Student: The target is ribosomal protein uL22 from Hydrogenovibrio crunogenus: MQVSATHRFARISPQKARLVADLIRGKDVETAVNILAFSDKKASELMSKVLNSAIANAENNEGADIDELKVTEAYVNEGPIMKRMRARAKGRGNRILKRISHITVTVGDK

The starting minibinder is: SPEEERERLAEIADDIAEDIGWAVFEELVAKYGGKMSEDDLDELFTDVMESYFDIAEEFVDSQ

Where do they meet?

Tutor: Two binder helices lie against the target's strands and loops. Target F9, P80, M82 and I100 form a hydrophobic patch, with basic residues such as R11, R84, R88 and K98 along the site. The structures and outcomes here all come from computation, not measurement.

Student: What happens with E to R at position 11, F to Y at 45 and E to L at 57?

Tutor: Predicted affinity decreases sharply. In the parent, F45 in helix 2 covers the hydrophobic patch, while E11 and E57 hardly engage. Burying a tyrosine hydroxyl could be costly, but the variant has no reliable pose to confirm this.

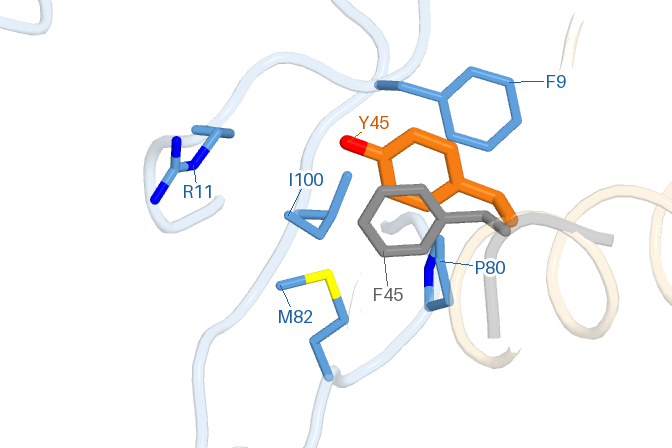
F to Y at position 45, old side chain gray and new orange, with target F9, P80, M82 and I100 in blue. Throughout, dashed lines are the polar contacts of just the one model drawn; the description keeps to bonds found in a majority of the models.

Student: And R to Y at position 6 with F to W at 53?

Tutor: The calculation disfavors it. Binder R6 sits near the like charge of target R88, and F53 rests on target R84. The variant cannot be placed confidently, so neither mutation can be singled out.

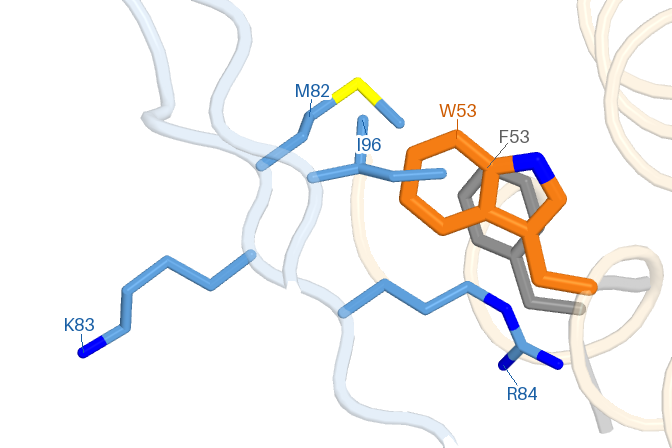
F to W at position 53, near target M82, K83 and R84.

Student: What about E to D at position 7 and L to H at 41?

Tutor: The pair is predicted to impair binding. The parent's E7 grazes target A89, and its L41 lies against target F9. Polar histidine may suit that ring less well, though the new contacts are uncertain.

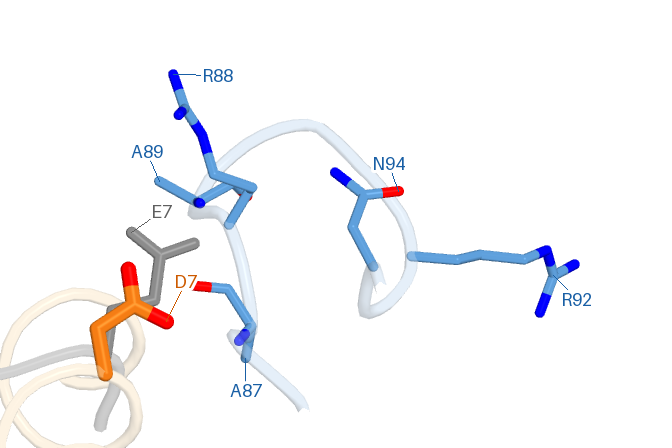
E to D at position 7, near target A87, R88 and A89.

Student: Take R to T at position 6, E to Q at 7 and E to M at 26.

Tutor: This variant is predicted to bind more weakly. Methionine cannot keep binder E26's salt bridge to target R11, which may outweigh any relief of repulsion at position 6. No dependable pose shows what the new residues do.

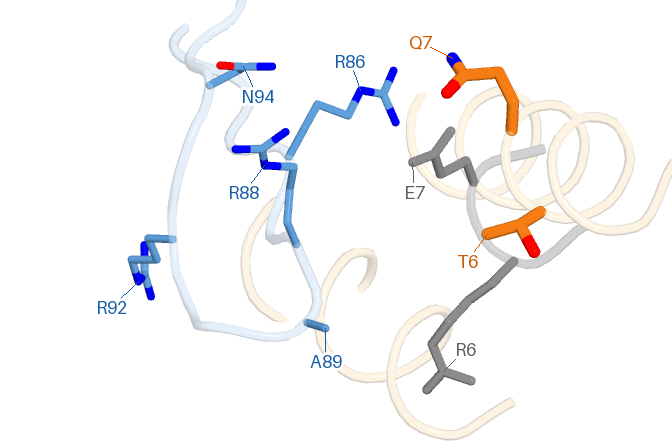
E to Q at position 7 and R to T at 6, near target R86, R88 and A89.

Student: How about E to D at position 50 and E to Q at 57?

Tutor: Predicted affinity increases, and this becomes the parent. In helix 2, E57 only brushes target R86, whereas Q57 packs against target M85. Position 50 has no stable contact either way. That suggests glutamine matters more, but the pose also shifts, moving binder D14's salt bridge from target R86 to R84.

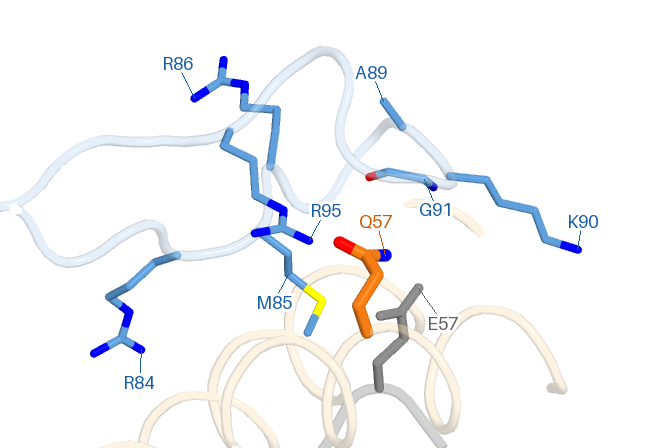
E to Q at position 57, near target M85, R86 and G91.

Student: What of A to S at position 10 and D to E at 42?

Tutor: The predicted effect is negative. Binder A10 nestles against target M85 and A87, which serine only skims. Binder E42 keeps aspartate's hydrogen bond to target H102 and adds contact with F9, so looser packing at position 10 is a plausible cause.

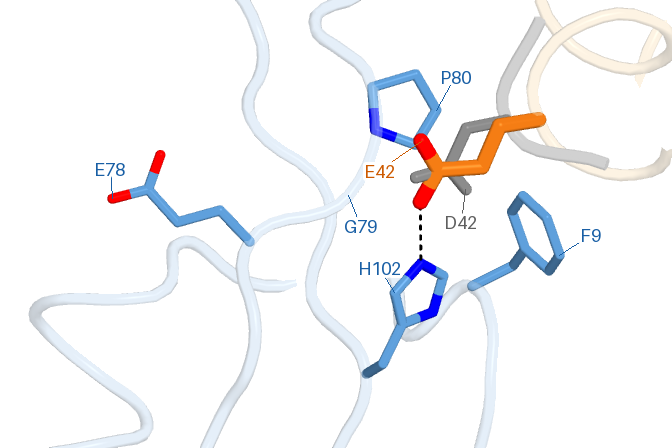
D to E at position 42, near target F9, P80 and H102.

Student: And W to I at position 22 with F to I at 25?

Tutor: The calculation strongly disfavors them. In helix 1, W22 spans target F9, R11, M82 and I100, but I22 reaches only R11. Position 25 still touches F9, and the pose shifts. The smaller, branched side chains probably cover the patch poorly.

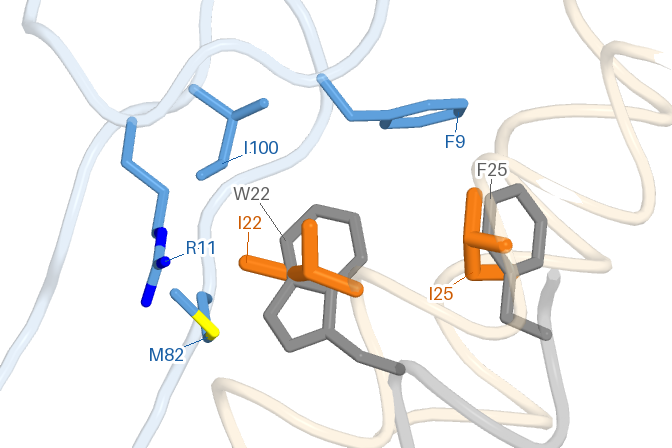
W to I at position 22 and F to I at 25, near target F9, R11, M82 and I100.

Student: Consider E to N at position 18, T to Y at 46 and Q to D at 57.

Tutor: Predicted affinity decreases steeply. The parent's E18 pairs with target R84 and K98, its T46 grazes P80, and its Q57 meets M85. Neutral asparagine cannot form those salt bridges, a possible explanation, although no trustworthy pose emerges.

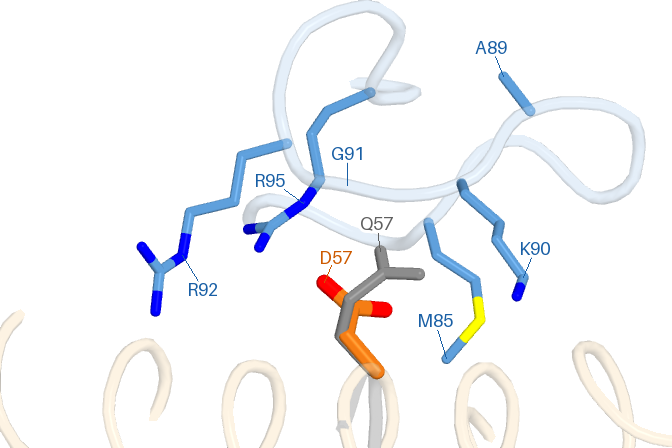
Q to D at position 57, laid onto the parent's pose, near target M85, A89 and G91.

Student: What about E to Q at position 26, F to L at 45 and M to L at 49?

Tutor: These are predicted to impair binding severely. Binder E26 now has little contact with target R11, but F45 covers the hydrophobic patch and M49 meets target M82. Leucines may fill that space badly, though their placement is unresolved.

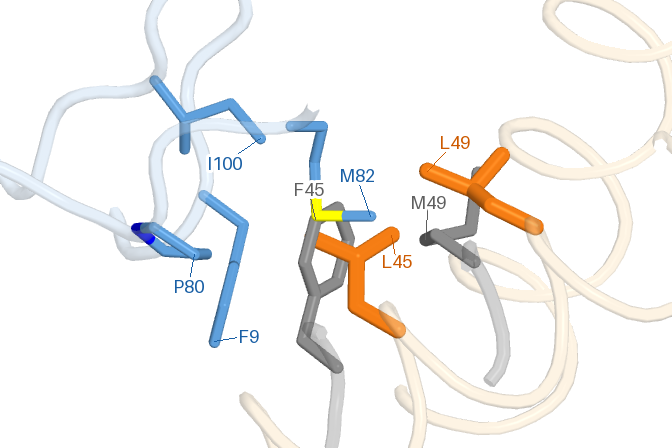
F to L at position 45 and M to L at 49, near target F9, P80, M82 and I100.

Student: And E to L at position 3 with L to I at 41?

Tutor: The variant is predicted to bind more weakly. Position 3 has no lasting contact before or after, and I41, like leucine, touches target F9. Binder E38 and D42 even gain contacts with target R8, so the contacts don't explain the result.

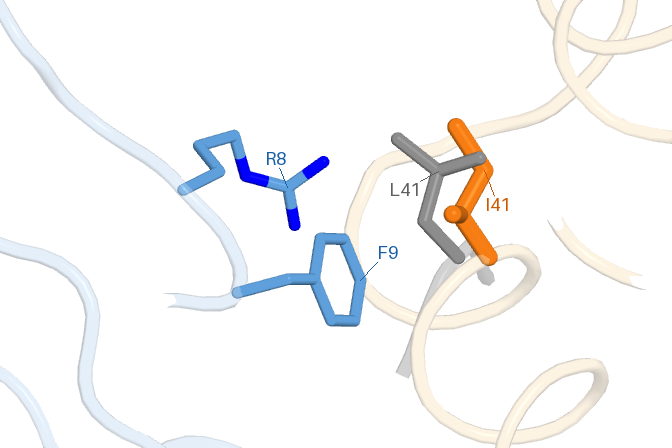
L to I at position 41, near target R8 and F9.

Student: How do D to E at position 42 and Q to E at 57 fare?

Tutor: The predicted effect is strongly negative. The parent's D42 hydrogen-bonds to target H102, and its Q57 rests on M85. The mutations lengthen one side chain and charge the other. Either could disturb the fit, and there is no reliable pose to decide.

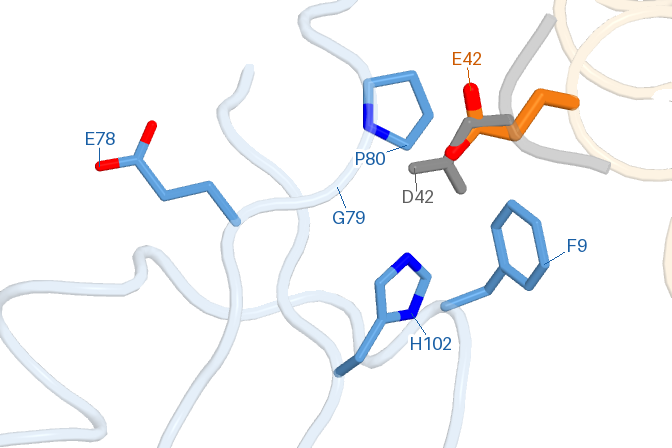
D to E at position 42, near target G79, P80 and H102.

Student: Take D to Q at position 14, W to F at 22 and L to E at 41.

Tutor: Together they are predicted to improve binding, and all carry forward. Binder E41 trades packing against target F9 for a salt bridge with R8. Q14 loses aspartate's salt bridge to target R84 but keeps the hydrogen bond to M85's backbone, while F22 retains only target R11 and M82. New charge pairs, including binder E18 and D19 with R11, may outweigh the losses.

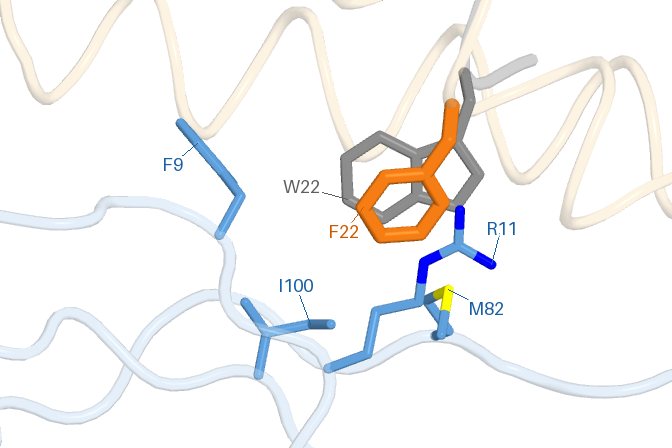
W to F at position 22, near target F9, R11, M82 and I100.

Student: What about Q to A at position 14 and F to W at 22?

Tutor: This variant is predicted to bind more tightly and becomes the parent. W22 regains target F9 and I100 while leaving M82. A14 gives up the hydrogen bond but still touches target M85, and binder E7 and E26 gain salt bridges to R88 and R11. The broader ring may help, but its effect isn't isolated.

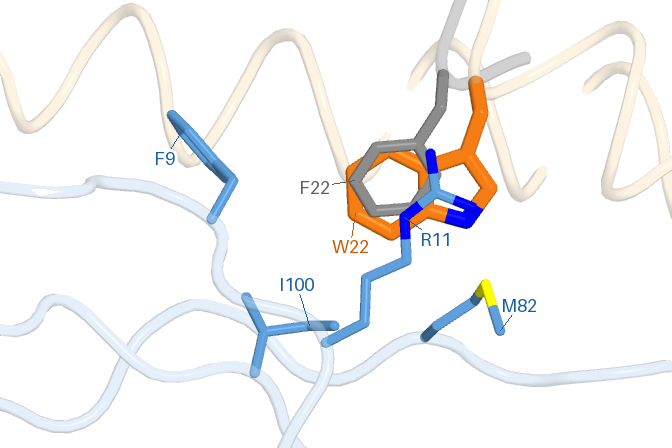
F to W at position 22, near target F9, R11, M82 and I100.

Student: And E to G at position 18 with F to W at 25?

Tutor: Predicted affinity decreases greatly. Glycine loses binder E18's packing against target M82 and its salt bridges to R84 and K98, and may also loosen the helix. W25 keeps the contact with target F9, so position 18 is the likelier cause.

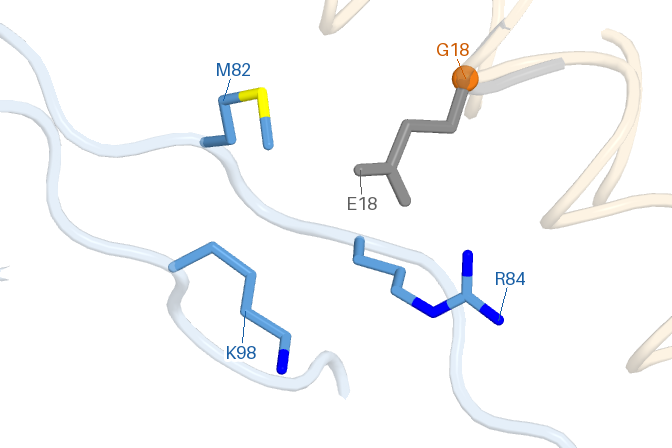
E to G at position 18, near target M82, R84 and K98.

Student: How about A to L at position 14 and D to E at 61?

Tutor: The pair is disfavored by the calculation. L14 meets target R84 instead of M85. Binder D61 touches target K90 and hydrogen-bonds to G91's backbone, whereas E61 holds neither contact, suggesting that length matters even when charge is kept.

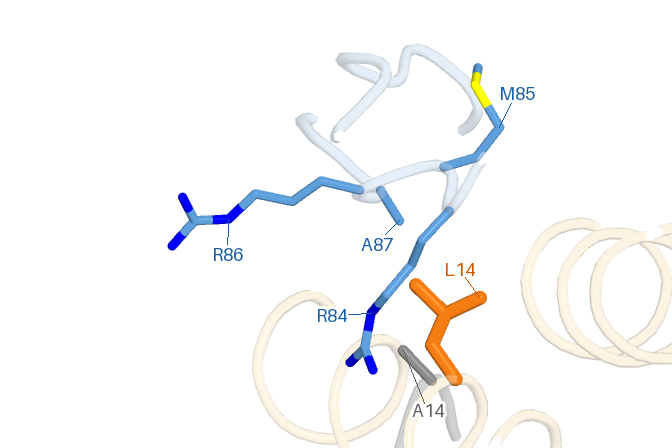
A to L at position 14, near target R84 and M85.

Student: What of D to A at position 54 and Q to F at 57?

Tutor: They are predicted to impair binding. Binder D54's salt bridges to target R92 and R95 disappear, as do Q57's packing against M85 and G91 and its hydrogen bond to A89's backbone. Neither replacement makes steady contact, so this loop appears to need polar partners.

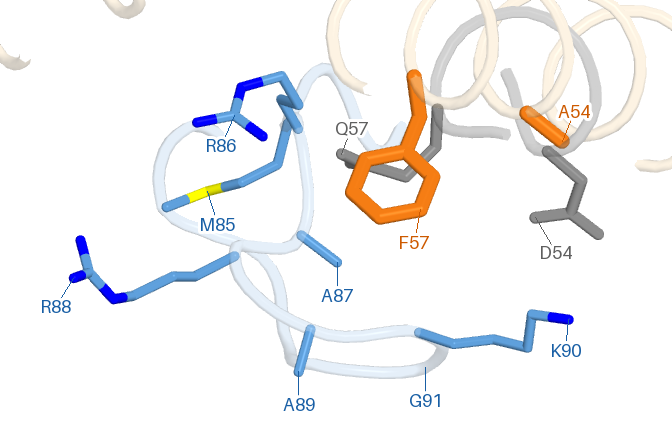
Q to F at position 57 and D to A at 54, near target M85, A89 and G91.

Student: Which design comes out best overall?

Tutor: The current parent, predicted to bind far more tightly than the start. It carries D to A at position 14, L to E at 41, E to D at 50 and E to Q at 57: SPEEERERLAEIAADIAEDIGWAVFEELVAKYGGKMSEDDEDELFTDVMDSYFDIAQEFVDSQ

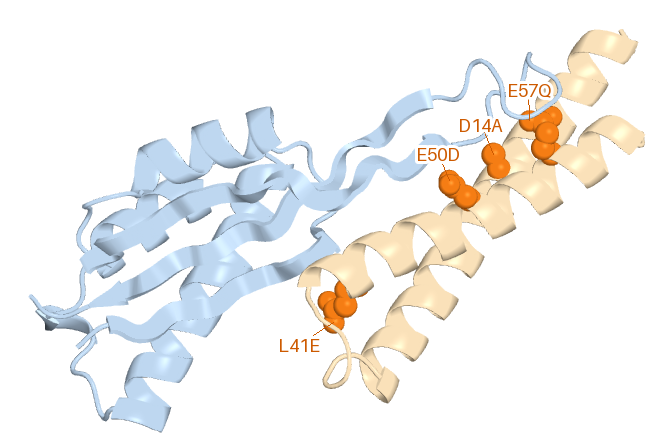
The final complex, target pale blue and binder pale orange, with side chains that differ from the start as orange spheres.

Student: So what does this target want from a binder?

Tutor: The predictions favor an aromatic, hydrophobic core flanked by acids. Binder W22, F25, F45, M49 and F53 together cover target F9, P80, M82 and I100. Around them, binder E18 pairs with target R84 and K98, E41 with R8, and D54 with R92 and R95. Along the target loop, the predictions favor small alanines at binder positions 10 and 14, with neutral Q57 and short D61 hydrogen-bonding to its backbone.

They disfavor variants that swap core aromatics for aliphatic residues, remove the acid at 18 or 54, lengthen D42, or make position 57 acidic or hydrophobic. Because every variant combines mutations, each single-position preference remains an inference.